Mutating a helical minibinder against a YbjN domain

The target is a YbjN domain-containing protein from Bacteroidota. Its binding site is a beta-sheet face mixing hydrophobic and charged side chains, bordered by loops.

Target sequence: MYEEIISRVEATLKTLGIEPSEAKTGEGQYNINKDEKTEVLVDVWSENDRTFFQVMSPVTKINDDTRIEVLKMLLEENHGMVEAAFTLIQGQIFVKETIECSAFFNQERAISVITRIAFYSETYMTKWNNV

Starting binder, 93 residues: MDEEIRQQIIAELEQLLAEREDDPEVAEVIRQLIEAVRSLPDELFDPDSENALSSTLSALARETLKGRSEREGREIVRVIVWIVFKRAKERLQ

Co-folded model of the target and the binder:
Amino acid sequence: MYEEIISRVEATLKTLGIEPSEAKTGEGQYNINKDEKTEVLVDVWSENDRTFFQVMSPVTKINDDTRIEVLKMLLEENHGMVEAAFTLIQGQIFVKETIECSAFFNQERAISVITRIAFYSETYMTKWNNV
Amino acid sequence: MDEEIRQQIIAELEQLLAEREDDPEVAEVIRQLIEAVRSLPDELFDPDSENALSSTLSALARETLKGRSEREGREIVRVIVWIVFKRAKERLQ
């Protein structure tokens, strides 16, 4: 399953015009730049005979000076997102979606997730910066 | 350029270590990465070798986090490496 999902993900990258060997940053891990500023982080891993496909994209970082209203707004926006959520990892806010892969996981599904995560990331980066 | 990149990555790792000393496991990952960056071959610090450097650092740091689930360990290491590289690139502008 893992090897098959990797093959489908790499084929997806090629369909998006991205050479997998140039995007690969580790085992099952790929960084892609979508349309300039939007960076998308793809991860494929296996755990307990289950294979997972995860896509996340950075939105903003927080520090000790970050206002609580900003964090509240992020949590409220989770209510409005389809199959995605904001998460905080090492001081960085990402929008993230994780899928357990089945035999029906295909390029169209992978493209859909990548596109949705890139869209949410770009949308909320813009709202956050008030530009 | 190679030595400037190496030293900037070390500087960013040291800064991140100071930020994350509250989490001993993450702090140990960062210390391991600093030692690795000091000892790795110069060719890994060519701008064209960024992906190879990232893959090497991720593999080394995974050993330190093997007490966590596969998902959690992969995420932490990947985000640490991503943050450090992003900060280093910004400083070298």

All structures here are modeled, so every effect on binding is a prediction, not a measurement. Mutations are always in the binder, and the residues they touch belong to the target. Each mutant is built on the best design so far, called the parent sequence.

Q: Binder R20 hydrogen bonds to target Q90, while R78 lies against Q29 and L41 and bonds to N31 and the sheet's backbone. How do R20L and R78P change binding?

A: They are predicted to erode it badly. L20 rests on Q90 without bonding, and P78 only grazes Q29 and D43. Proline probably also strains the binder's fourth helix.

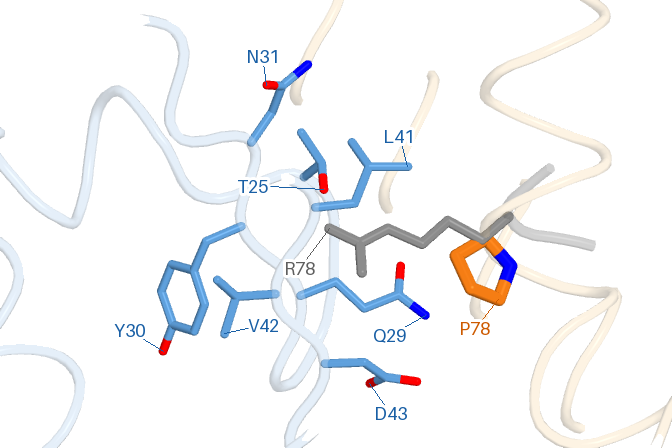
R78P near target Q29, N31 and L41, with the old side chain gray, the new one orange and target residues blue. Throughout, dashed lines are the polar contacts of just the one model drawn; the text follows the consensus of the predictions, so the two can differ.

Q: Binder R74 forms a salt bridge with target D43, leans on W45 and bonds to the E27 and V44 backbone. V26 and, faintly, I83 touch Q90. How does V26I/R74Q/I83L stack up against the parent sequence?

A: Behind it in predicted binding. I26 still meets Q90, but Q74 and L83 have no lasting contacts. Losing the arginine's network is the likeliest cause.

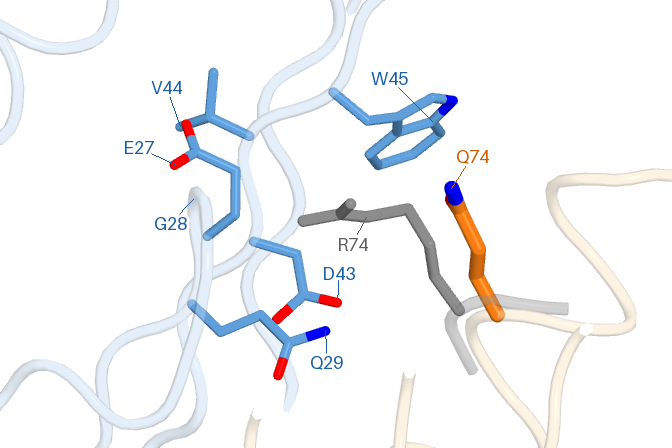
R74Q beside target E27, D43, V44 and W45.

Q: Binder E75 pairs with target K96, bonds to Q54 and touches I89, and R78 sits over Q29 and L41. Is E75R/R78Y an upgrade?

A: No, it's a large predicted downgrade. Y78 retains Q29, L41 and one backbone bond, but R75 hardly reaches Q54 or I89. Replacing K96's acidic partner with a positive charge probably hurts.

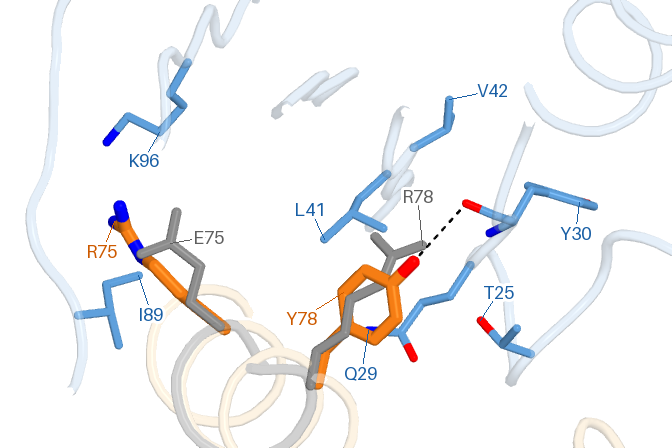
R78Y and E75R with target Q29, L41, I89 and K96.

Q: Binder S69 brushes target E47, E70 contacts W45 and E47, and R74 pairs with D43. Does S69K/E70A/R74K bind more tightly?

A: No, much less tightly in the model. K69 and A70 make no steady contact, and K74 keeps only the salt bridge. Lysine apparently cannot replace arginine's branched hydrogen bonding, though losing E70 may matter too.

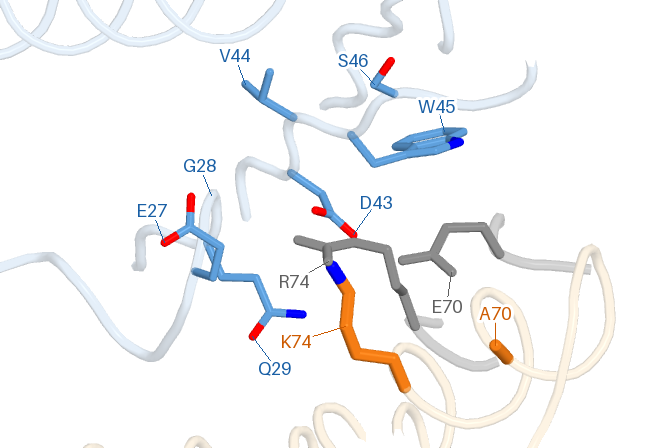
R74K and E70A near target D43, V44 and W45.

Q: Binder E70 lies against target W45 and E47, and R71 against W45, close to K96. Do E70Q and R71Q tighten or loosen the modeled complex?

A: They tighten it. Both glutamines preserve the packing, while Q70 adds a bond to the S46 backbone and Q71 one to Q54. Each also removes a charge near a like charge, which plausibly helps, though their effects can't be separated. This mutant becomes the parent sequence.

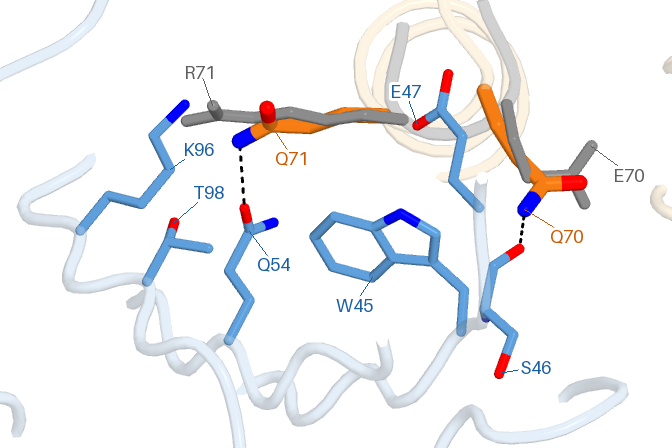
R71Q and E70Q with target W45, S46, E47, Q54 and K96.

Q: Binder R20 bonds to target Q90, and W82 bonds to E39 while covering P58 and Q92. What is the impact of R20E and W82I?

A: Strongly negative for predicted binding. E20 scarcely reaches Q90, and I82 touches only L41. Isoleucine is likely too small for this patch, and its side chain cannot hydrogen bond.

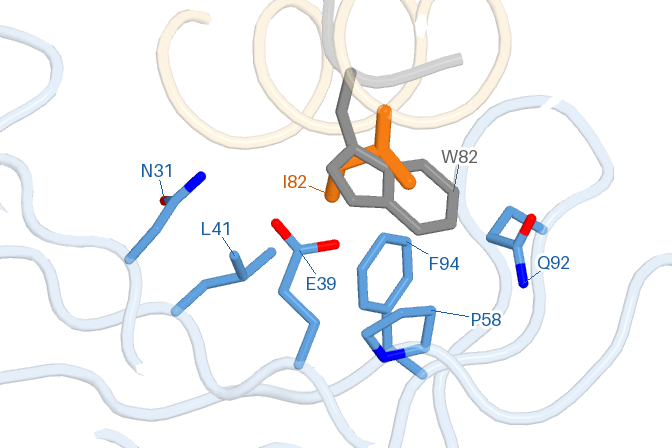
W82I among target E39, L41, P58 and Q92.

Q: Binder S55 bonds to the backbone of target T25 and G26, Q71 to Q54, and R78 to N31 and the sheet's backbone. What do S55P, Q71E and R78L do to binding?

A: They are predicted to erode it severely. The model finds no reliable placement for this mutant, so contacts can't explain the result. Proline's missing backbone NH is one suspect, given the original bond to T25.

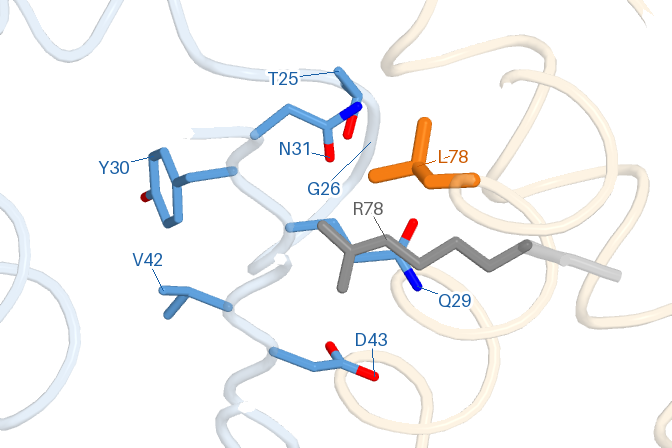
R78L near target Q29, Y30 and N31, with the mutant overlaid on the parent's pose.

Q: Binder E75 engages target Q54, I89 and K96, while W82 engages E39, P58 and Q92. How does E75P/W82H compare with the parent sequence?

A: Far behind in predicted binding. H82 keeps E39 and P58 but loses Q92, and P75 touches only M56. A smaller ring, a lost salt bridge and a proline within the helix could all contribute.

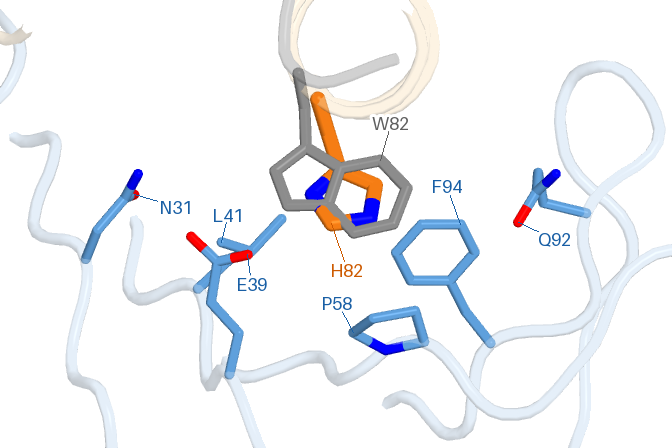
W82H with target E39, P58 and Q92.

Q: Binder S58 skims target T25 and Q29, and R87 has no regular partner. Is S58K/R87L an upgrade?

A: No, the model makes it a steep downgrade. K58 just grazes G26, E27 and Q29, and L87 stays unengaged. Binder N51 and S54 lose contacts with E22, K24 and T25, so the longer lysine may displace the third helix.

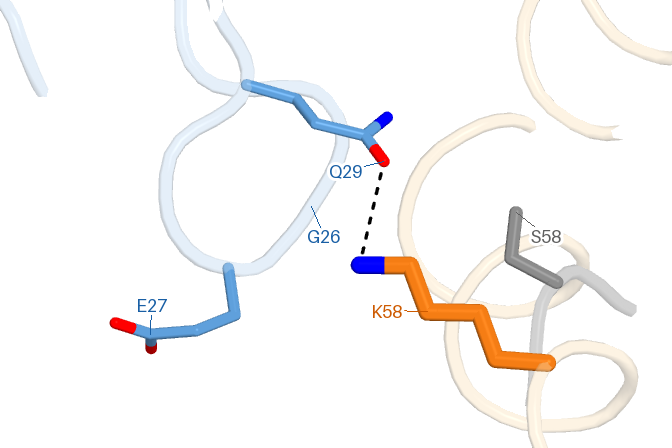
S58K near target G26, E27 and Q29, with the parent overlaid on the mutant's pose.

Q: Binder D48 makes no steady contact, S55 bonds to the target's T25 and G26 backbone, and R78 bonds to the sheet beside Q29 and L41. Does D48E/S55Q/R78M bind more tightly?

A: Yes, more tightly by prediction. E48 remains free, while Q55 keeps the T25 bond, adds one to K24's backbone and nestles along K24 to G26. M78 gives up arginine's bonds but packs against Q29, L41 and M56. Binder E50 and N51 also gain target K34. A snugger loop fit and flexible hydrophobic packing may both help. All three mutations join the parent sequence.

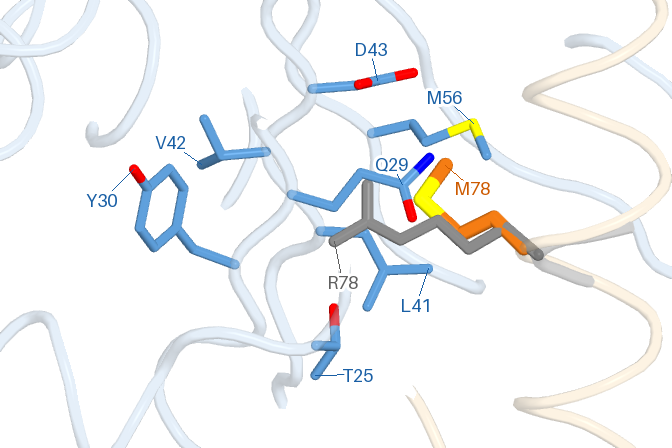
R78M against target Q29, L41 and M56.

Q: Binder N51 bonds to target K34 and the E22 backbone and touches K24, while I83 brushes Q90. Do N51I and I83V tighten or loosen the modeled complex?

A: They loosen it. I51 merely rests on E22, V83 loses Q90, and binder E50's bridge to K34 disappears. This polar corner probably needs a hydrogen-bonding side chain.

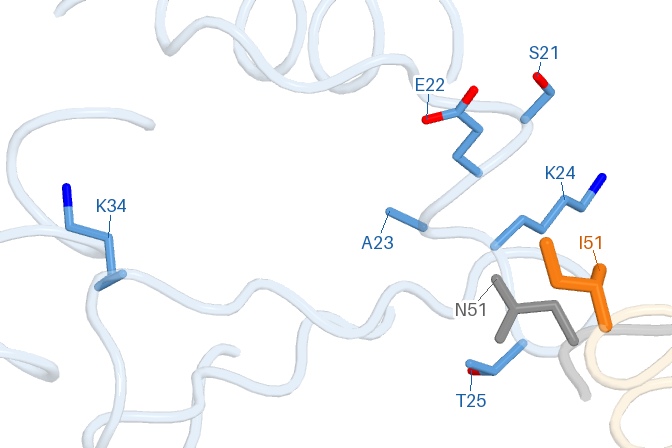
N51I beside target E22, K24 and K34.

Q: Binder S54 bonds to target T25's backbone, and R74 links E27, D43, V44 and W45. How would you describe the impact of S54T and R74Q?

A: Sharply negative for expected binding. T54 touches T25 without bonding, and binder Q55 loses its T25 backbone bond. Q74 bonds to Q29 and D43 but has no salt bridge. Both the loop and the sheet seem less well held.

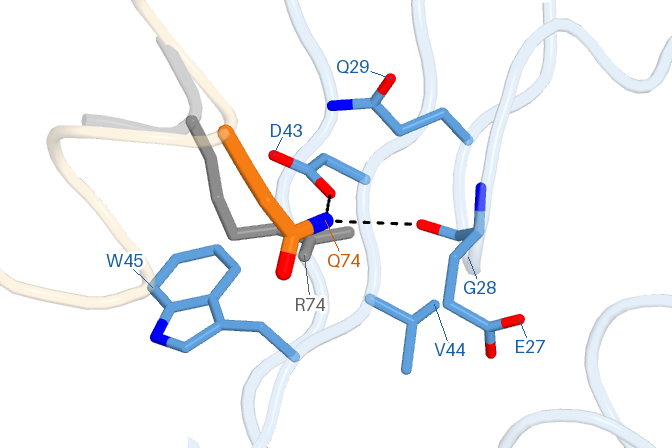
R74Q near target Q29, D43 and W45.

Q: Binder R20 bonds to target Q90, I83 brushes it, and A36 has no partner. How do R20N, A36L and I83L change binding?

A: They leave predicted binding about as is, and the parent sequence stays. N20 still bonds to Q90, L83 still brushes it, and L36 stays off the target. That bond apparently doesn't require arginine.

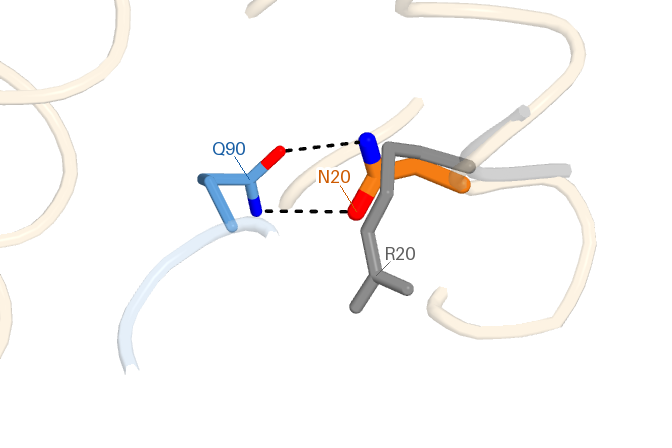
R20N with target Q90.

Q: Binder S69 lightly touches target E47, and R74 bridges to D43 while bonding to the E27 and V44 backbone. Where does S69N/R74Q stand against the parent sequence?

A: Far behind it in predicted binding. N69 remains peripheral. Q74 reaches Q29, D43 and W45 but lacks the salt bridge and both original backbone bonds. Every mutant lacking R74 fares worse, suggesting it matters, though it never changes alone.

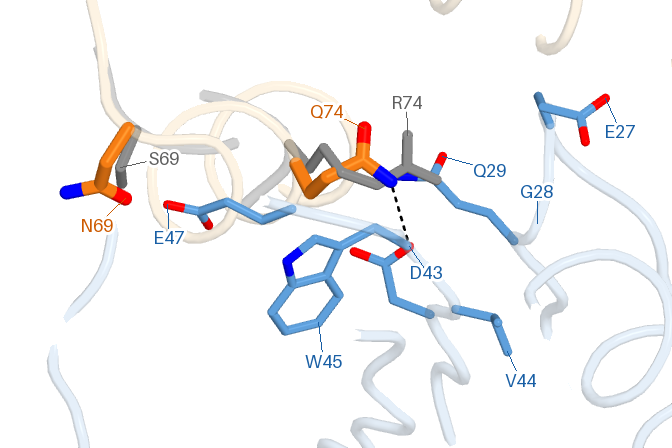
R74Q and S69N with target Q29, D43, W45 and E47.

Q: Binder V26 rests on target Q90, and Q71 lies on W45 and bonds to Q54. Is V26H/Q71I an upgrade?

A: No, it's a major predicted downgrade. H26 and I71 preserve the packing, but the Q54 bond is gone, as is binder N51's contact with K24. These modest changes don't fully explain the drop.

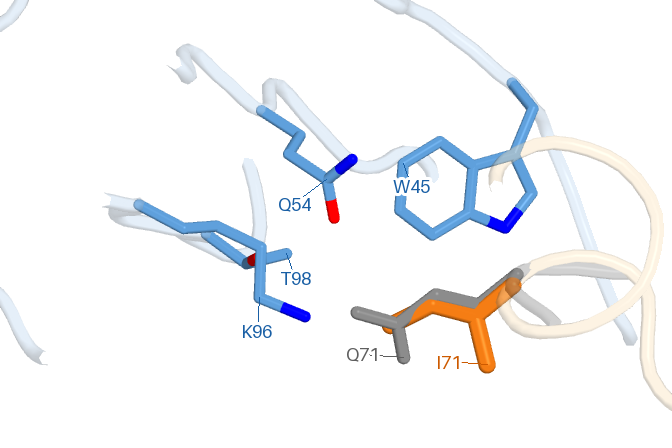
Q71I near target W45, Q54 and K96.

Q: Binder E50 forms a salt bridge with target K34, and Q71 contacts W45 and Q54. Does E50R/Q71K bind more tightly?

A: No, less tightly in the model. R50 loses K34, and K71 keeps W45 but drops the Q54 bond and sits near K96. Positive charges facing target lysines are the probable problem.

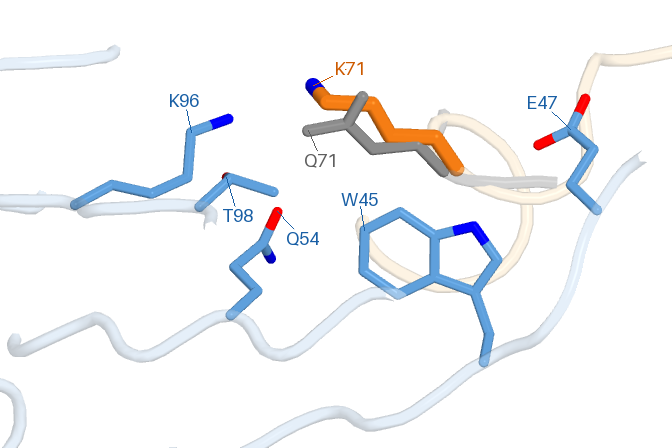
Q71K with target W45, Q54 and K96.

The best design carries D48E, S55Q, E70Q, R71Q and R78M. It is predicted to bind better than the start, with a confidently modeled interface.

Final sequence: MDEEIRQQIIAELEQLLAEREDDPEVAEVIRQLIEAVRSLPDELFDPESENALSQTLSALARETLKGRSQQEGREIVMVIVWIVFKRAKERLQ

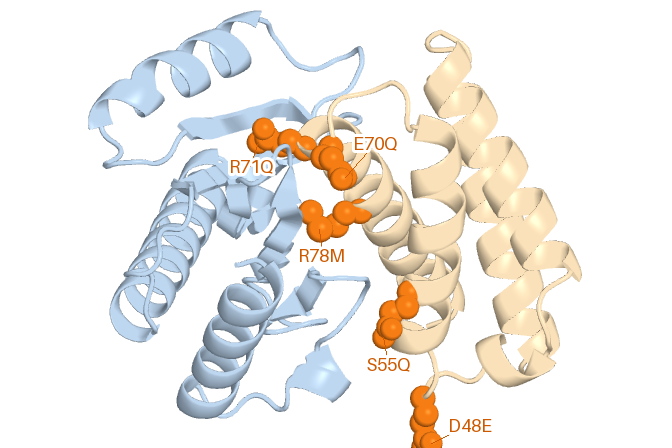
The final complex, with the target pale blue, the binder pale orange and side chains changed from the start as orange spheres.

What does this target want? Since the mutations come in groups, each preference is an inference. On the binder's fourth helix, the predictions favor neutral, polar glutamines at 70 and 71 over target W45, arginine at 74 for D43 and the nearby backbone, and glutamate at 75 for K96. Flexible methionine at 78 suits L41 and M56, V79 covers I89 and F94, and tryptophan at 82 spans P58 and Q92 while bonding to E39.

On the third helix, they favor acidic E50 opposite target K34, with hydrogen-bonding N51, S54 and Q55 along the E22 to G26 stretch. Binder position 20 accepts arginine or asparagine as a partner for Q90. The predictions argue against prolines in the interface helices, positive charges facing K34 or K96, lysine at 58, smaller residues at 82 and replacing R74.